Mutating a minibinder against a putative Se/S carrier protein

The target is a putative Se/S carrier protein-like domain-containing protein from unclassified Nitrospinota.

Target sequence: MIEENIALFISTHETLRAEKILKSENIDFKTVIKPRTITSECGFGLKFNSHYREKILIICKNNNLRLIGIFISIGKDIWKKIELN

Starting binder, the first baseline: SIEVKEMLVFTGIAKSGEVLEIYVGIPENGPALVSAEDPDARAYEIEAPVDTLEDARAAAFEALARVLGGKDEIESLEFNPDEVENFN

In silico complex, binder last:
């Protein structure tokens, strides 16, 4: 069973920029409407398998992508932000 | 999470001359999420039912009006067919 990860970026424009970069790197992901249980605001996010988490972080750093964080589900409507250095 | 099947992009021009992009993310089921960036870099989002391009334009127009503070502040709103994203 694959753990759900959602990456959030500072804006929709940044999310789409991230999407294009990840697609060029052959990362398997889905663009999603952000669950409002992560934050009360609406928005878009990128959903991906935990397997790609480390590679996605490297790609984000190398491309100066404005990542807010990566969130994982730890219960019904409960999300944990993964610690980033 | 609700997967987005298609993303439509509109370009809005305010009477002030400001240029904004409005994104319409259409899921397989349920309302679209419409996102317009305000001048202070905050996203302004609304949900709207979207079945047609005309629906998407109407929703984009509403979001733009909210960002600009009224319909009278809108100079133009144009659909960008070259910017459409299809997922899958």
């Amino acid at each position: 069973m694959i753990e759900e990860n959602i990456a959030l970026f500072i804006s929709t424009h940044e999310t789409l920029r991230a999407e294009k970069i990840l697609k060029s790197e052959n990362i398997d992901f889905k663009t999603v409407i952000k669950p409002r249980t992560i934050t009360s605001e609406c928005g878009f996010g990128l959903k991906f398998n935990s397997h790609y988490r480390e590679k996605i972080l490297i790609i984000c750093k190398n491309n100066n992508l404005r990542l807010i964080g990566i969130f994982i589900s730890i219960g019904k409507d409960i999300w944990k932000k993964i610690e980033l250095n | 999470s609700i997967e987005v099947k298609e993303m439509l992009v509109f370009t809005g021009i305010a009477k002030s001359g400001e240029v904004l992009e409005i994104y319409v993310g259409i899921p397989e089921n349920g309302p679209a999420l419409v996102s317009a960036e305000d001048p202070d870099a905050r996203a302004y989002e609304i949900e709207a039912p979207v079945d047609t391009l005309e629906d998407a334009r109407a929703a984009a127009f509403e979001a733009l009006a909210r960002v600009l503070g009224g319909k009278d502040e809108i100079e133009s709103l144009e659909f960008n067919p070259d910017e459409v994203e299809n997922f899958n």

All structures and binding effects here are computed predictions, not measurements.

Problem. Before ordering a variant with E21->T, L33->H, S35->N and E47->Y, should we expect it to bind better or worse than the baseline?

Solution. Neither; predicted binding is about the same, so the baseline stays. Binder H33 keeps the leucine's contacts with target I33, C42 and F44 but loses G43. N35 gives up a hydrogen bond to target T12, while positions 21 and 47 remain peripheral. Binder V4 and F87 gain contact with target I33 and L16, respectively, perhaps offsetting the losses.

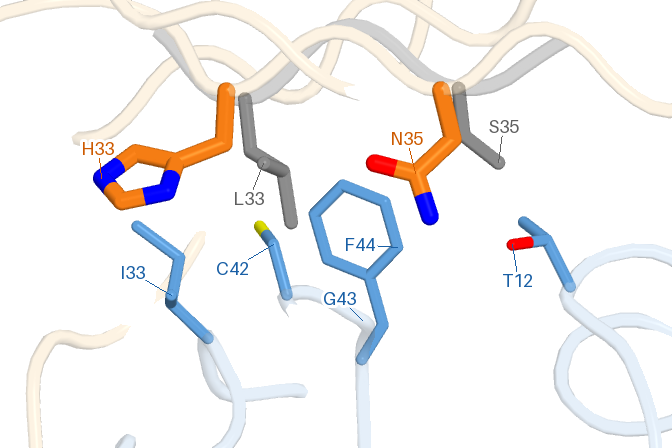
L33->H and S35->N with target T12, I33, C42, G43 and F44, showing old side chains in gray, new ones in orange and target residues in blue. The close-ups each come from a single predicted structure, whose polar contacts are dashed; the description keeps to bonds found in a majority of the models.

Problem. Is predicted binding better after G30->H?

Solution. Not better; it is essentially unchanged, and the mutation is not kept. The loop glycine has no lasting target contact, and histidine only grazes target I33. Elsewhere, binder S1 loses contact with target P35, and binder E85 its salt bridge to target K23, at no apparent net cost.

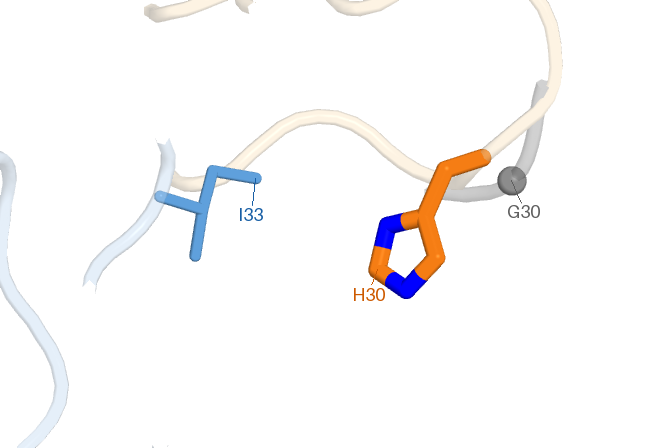
G30->H with target I33.

Problem. Do E6->K and E85->R improve complementarity with the target?

Solution. Yes, predicted binding improves, and this variant becomes the baseline. Binder E85 pairs with target K23 but sits close to the like charge of target E19. Arginine instead forms a salt bridge with E19 and a hydrogen bond to the backbone of target L16. Position 6, on the first strand, has no lasting contact either way. Turning repulsion into attraction beside the target helix is the likely explanation, though the two mutations are not tested separately.

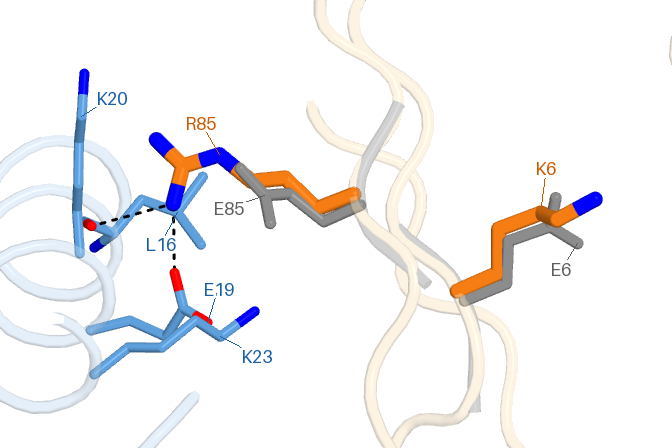
E85->R and E6->K with target L16, E19, K20 and K23.

Problem. Would an N88->F variant bind better or worse than the baseline?

Solution. Worse; predicted binding drops, so N88 stays. This last binder residue makes a backbone hydrogen bond to target K30, whereas phenylalanine only brushes that lysine. Binder R85 also ends up near the like charge of target K20. The ring may shift the chain end without finding a hydrophobic surface in return.

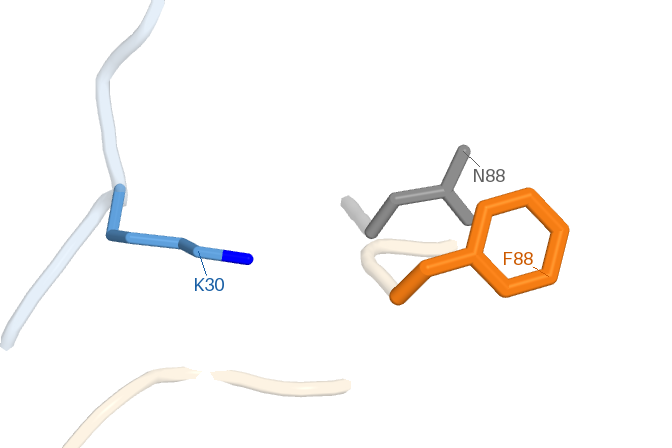
N88->F with target K30.

Problem. Is binding better after S1->E, E3->N, F87->E and N88->T?

Solution. No, it is predicted to be far worse, and the baseline stays. At the binder's N-terminus, E1 loses serine's hydrogen bond to target E4 and takes over the salt bridge to target K47 from position 3, where asparagine now makes a hydrogen bond. At the other end, E87 loses the ring's contacts with target E19 and T31, and T88 loses the hydrogen bond to target K30. Disturbing both ends plausibly outweighs the new contacts, but no single mutation can be blamed.

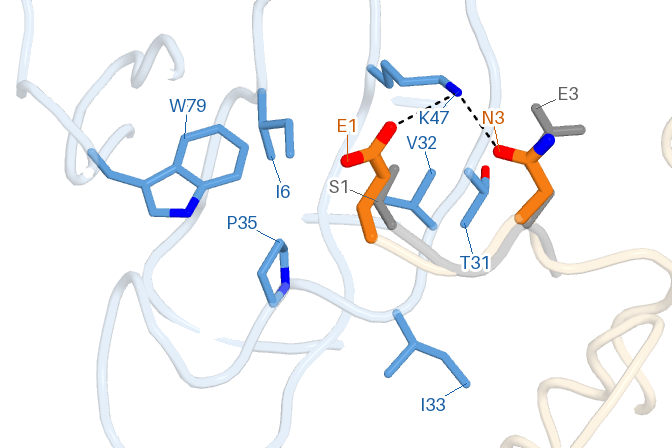
S1->E and E3->N with target I6, T31, V32, I33, P35, K47 and W79.

Problem. Do S1->Q and G25->F give a better fit to the target?

Solution. No, predicted binding worsens greatly, and neither is kept. Binder Q1 reaches target I6 and W79 but loses the hydrogen bond to target E4. On the second strand, F25 presses against target T12 and F44, where glycine only skims F44. Meanwhile, binder V4 and M7 lose F44, and binder Y23 loses target H13. The added ring may be displacing its neighbors, though the glutamine could also contribute.

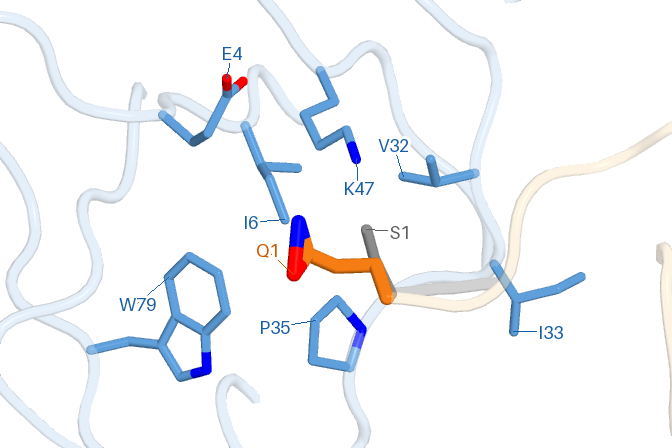
S1->Q with target E4, I6, V32, I33, P35, K47 and W79.

Problem. Should we expect stronger or weaker binding from V4->Q, E37->L, E45->Q and N86->D?

Solution. Much weaker in the prediction, so the baseline stays. The variant cannot be placed reliably on the target, leaving only the old contacts to reason from. Binder V4 lies against target T31, V32 and F44, a largely nonpolar site that may suit glutamine poorly. Binder E37 hydrogen bonds to the backbone of target T12 and H13, which a leucine side chain cannot do. E45 rests against target C42, and N86 is marginal. Positions 4 and 37 are the likeliest causes.

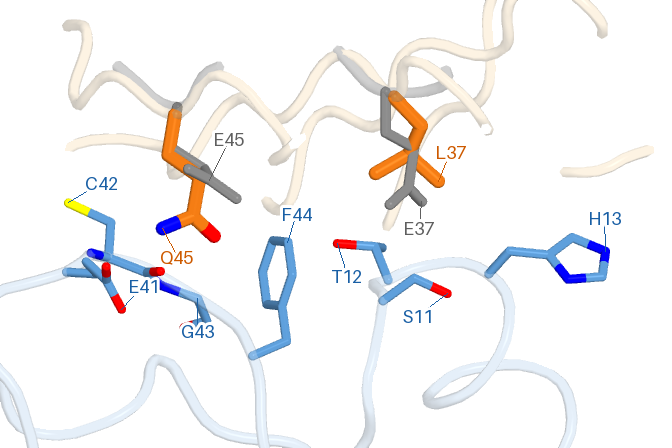
E37->L and E45->Q, with the variant laid onto the earlier design's pose, beside target S11, T12, H13, E41, C42, G43 and F44.

Problem. Is binding better after S1->R and F87->K?

Solution. No, it is predicted to be worse, and both are discarded. Binder R1 keeps none of serine's contacts with target E4, V32 and P35. K87 still meets target T31 and forms a salt bridge with target E19, but binder R85 loses its own bridge to that glutamate. The lysine therefore seems to replace an existing charge pair rather than add one.

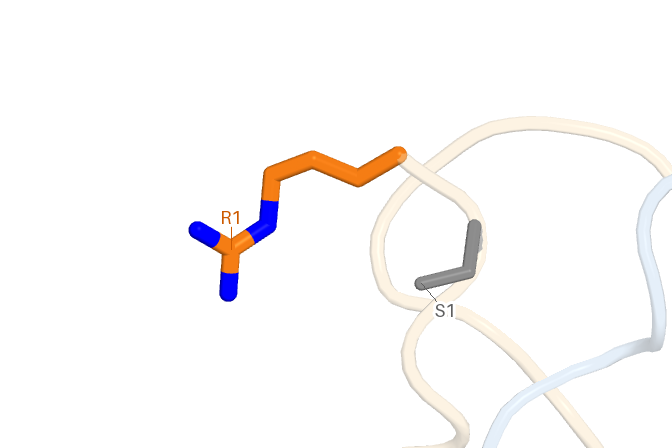
S1->R, with the old binder laid onto the new pose and no target residue close enough to draw.

Problem. Does A41->G improve complementarity at the interface?

Solution. No, predicted binding is about the same, and the baseline stays. Neither residue at this position on the binder's fourth strand holds a target contact, so removing the methyl group probably costs little.

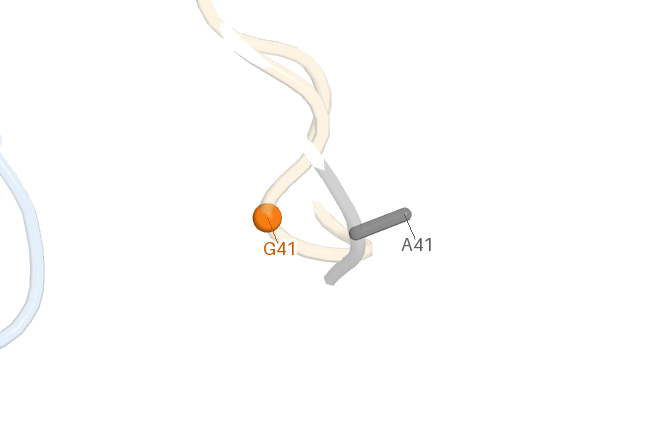
A41->G, with no target residue close enough to draw.

Problem. Would a variant with S1->D, V4->I, G25->A and L33->I bind better or worse?

Solution. Far worse, by prediction, so it is set aside. Binder D1 trades serine's contacts for a salt bridge to target K47, while binder E3 loses its bridge to that lysine and binder E47 loses one to target R36. I4 adds contact with target I33, A25 meets target F44, and the new isoleucine at 33 loses target G43. Crowding around F44 and the rearranged charges are both possible causes.

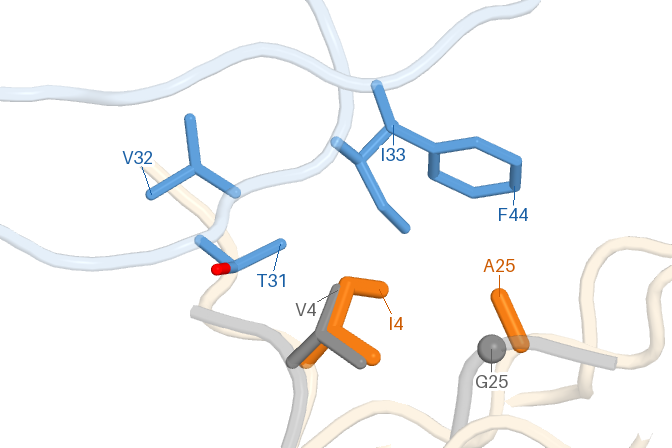
V4->I and G25->A with target T31, V32, I33 and F44.

Problem. With K6 and R85 now in the binder, is binding better after G30->H?

Solution. Yes, predicted binding is better, and H30 joins the baseline. As before, the histidine makes only glancing contact with target I33. The contacts do not explain why it helps here after being neutral earlier, so the benefit may depend on the surrounding sequence or reflect variation between predictions.

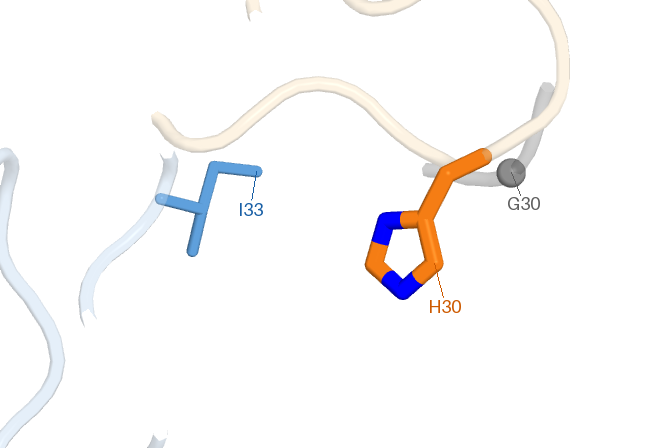
G30->H with target I33.

Problem. Do A41->G and A43->S improve the fit to the target?

Solution. No, predicted binding is essentially unchanged, and the baseline stays. Glycine removes a faint contact between binder A41 and target I10, and position 43 has no lasting contact before or after. This stretch of strand appears to contribute little directly.

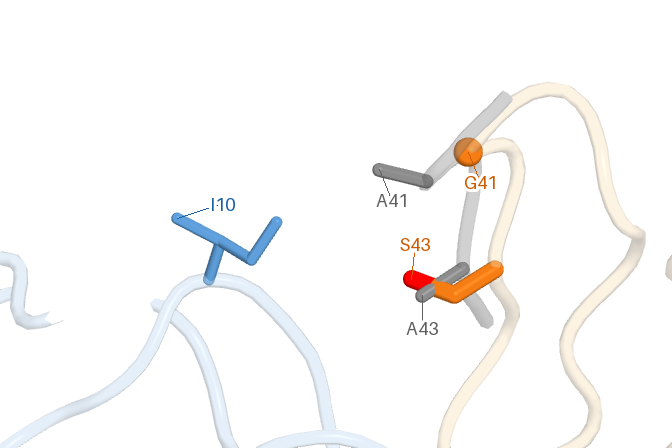
A41->G and A43->S with target I10.

Problem. Before ordering L33->Y, should we expect better or worse binding?

Solution. Much worse; predicted binding falls sharply, so L33 stays. On the binder's third strand, tyrosine meets the same target residues as leucine: I33, C42, G43 and F44. Nearby, binder S35 loses its hydrogen bond to target T12, but the first variant lost that too without a net penalty. Since that variant also tolerated histidine at 33, tyrosine may simply be too large for the site.

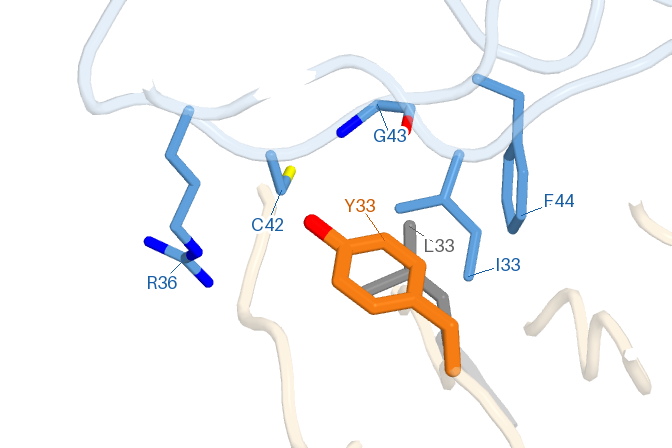
L33->Y with target I33, R36, C42, G43 and F44.

Problem. Is binding better after A43->S alone?

Solution. Not better; the prediction is about the same, and the baseline stays. The added hydroxyl finds no target partner. Binder E37 loses contact with target S11, with no evident effect.

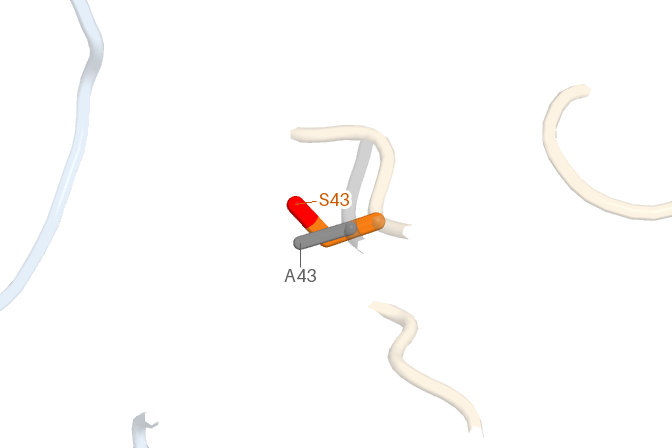
A43->S, with no target residue close enough to draw.

Problem. Do E21->R, P39->R, A41->G and A43->S improve complementarity?

Solution. Predicted binding does improve, and all four enter the baseline. Yet none of the new residues holds a target contact, and binder S35 loses its hydrogen bond to target T12, so the contacts do not explain the gain. Because A41->G and A43->S were neutral together, the arginines on the second strand and in the loop at 39 may be responsible, perhaps through overall charge or binder shape. Neither is tested alone.

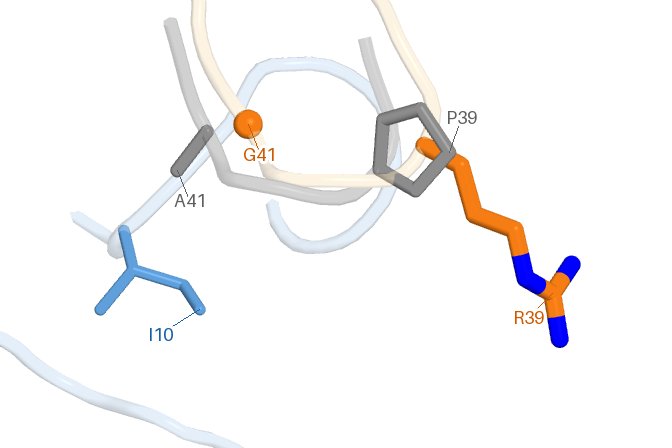
A41->G and P39->R with target I10.

Problem. Would a G25->Y variant bind better or worse than the baseline?

Solution. Far worse in the prediction, so G25 stays. The model finds no dependable bound arrangement. Binder G25 lies just within reach of target F44, and there is probably no room for a ring. Phenylalanine and even alanine here also appeared in much poorer variants, although alongside other mutations.

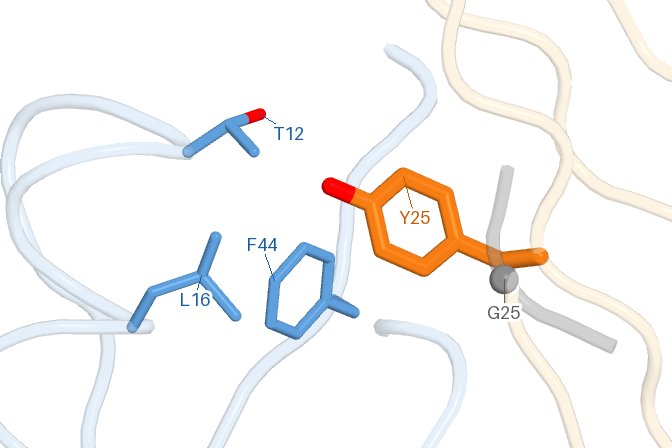
G25->Y with target T12, L16 and F44.

The best design carries E6->K, E21->R, G30->H, P39->R, A41->G, A43->S and E85->R. It is predicted to bind far better than the starting binder, with a confidently modelled interface.

Final sequence: SIEVKKMLVFTGIAKSGEVLRIYVGIPENHPALVSAEDRDGRSYEIEAPVDTLEDARAAAFEALARVLGGKDEIESLEFNPDEVRNFN

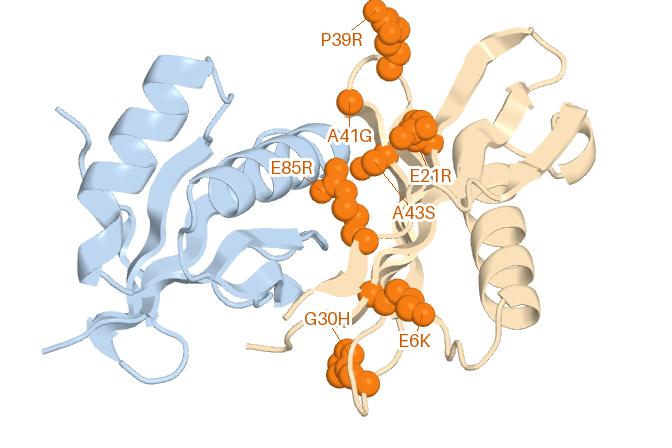
The final complex, with the target in pale blue, the binder in pale orange and side chains that differ from the start as orange spheres.

The predictions favor a binder whose I2 and V4 form backbone hydrogen bonds with target I33 and T31, and whose nonpolar V4, M7 and L33 gather around target F44. Glycine is preferred at binder position 25, and tyrosine is strongly disfavored at both 25 and 33. Along the target helix, binder Y23 covers T12, H13 and L16, while binder E37 supplies hydrogen bond acceptors to the backbone of T12 and H13.

Near target E19, the predictions favor arginine at binder position 85, with the ring of F87 alongside and N88 bonded to target K30. At the other end, they favor a small polar S1 bonded to target E4 and an acidic E3 paired with target K47. Every variant replacing S1 or F87 fares worse, though always with other mutations present. Binder positions 41 and 43 tolerate small substitutions. The changes to avoid are added bulk near target F44 and new contacts that come at the expense of existing hydrogen bonds and salt bridges.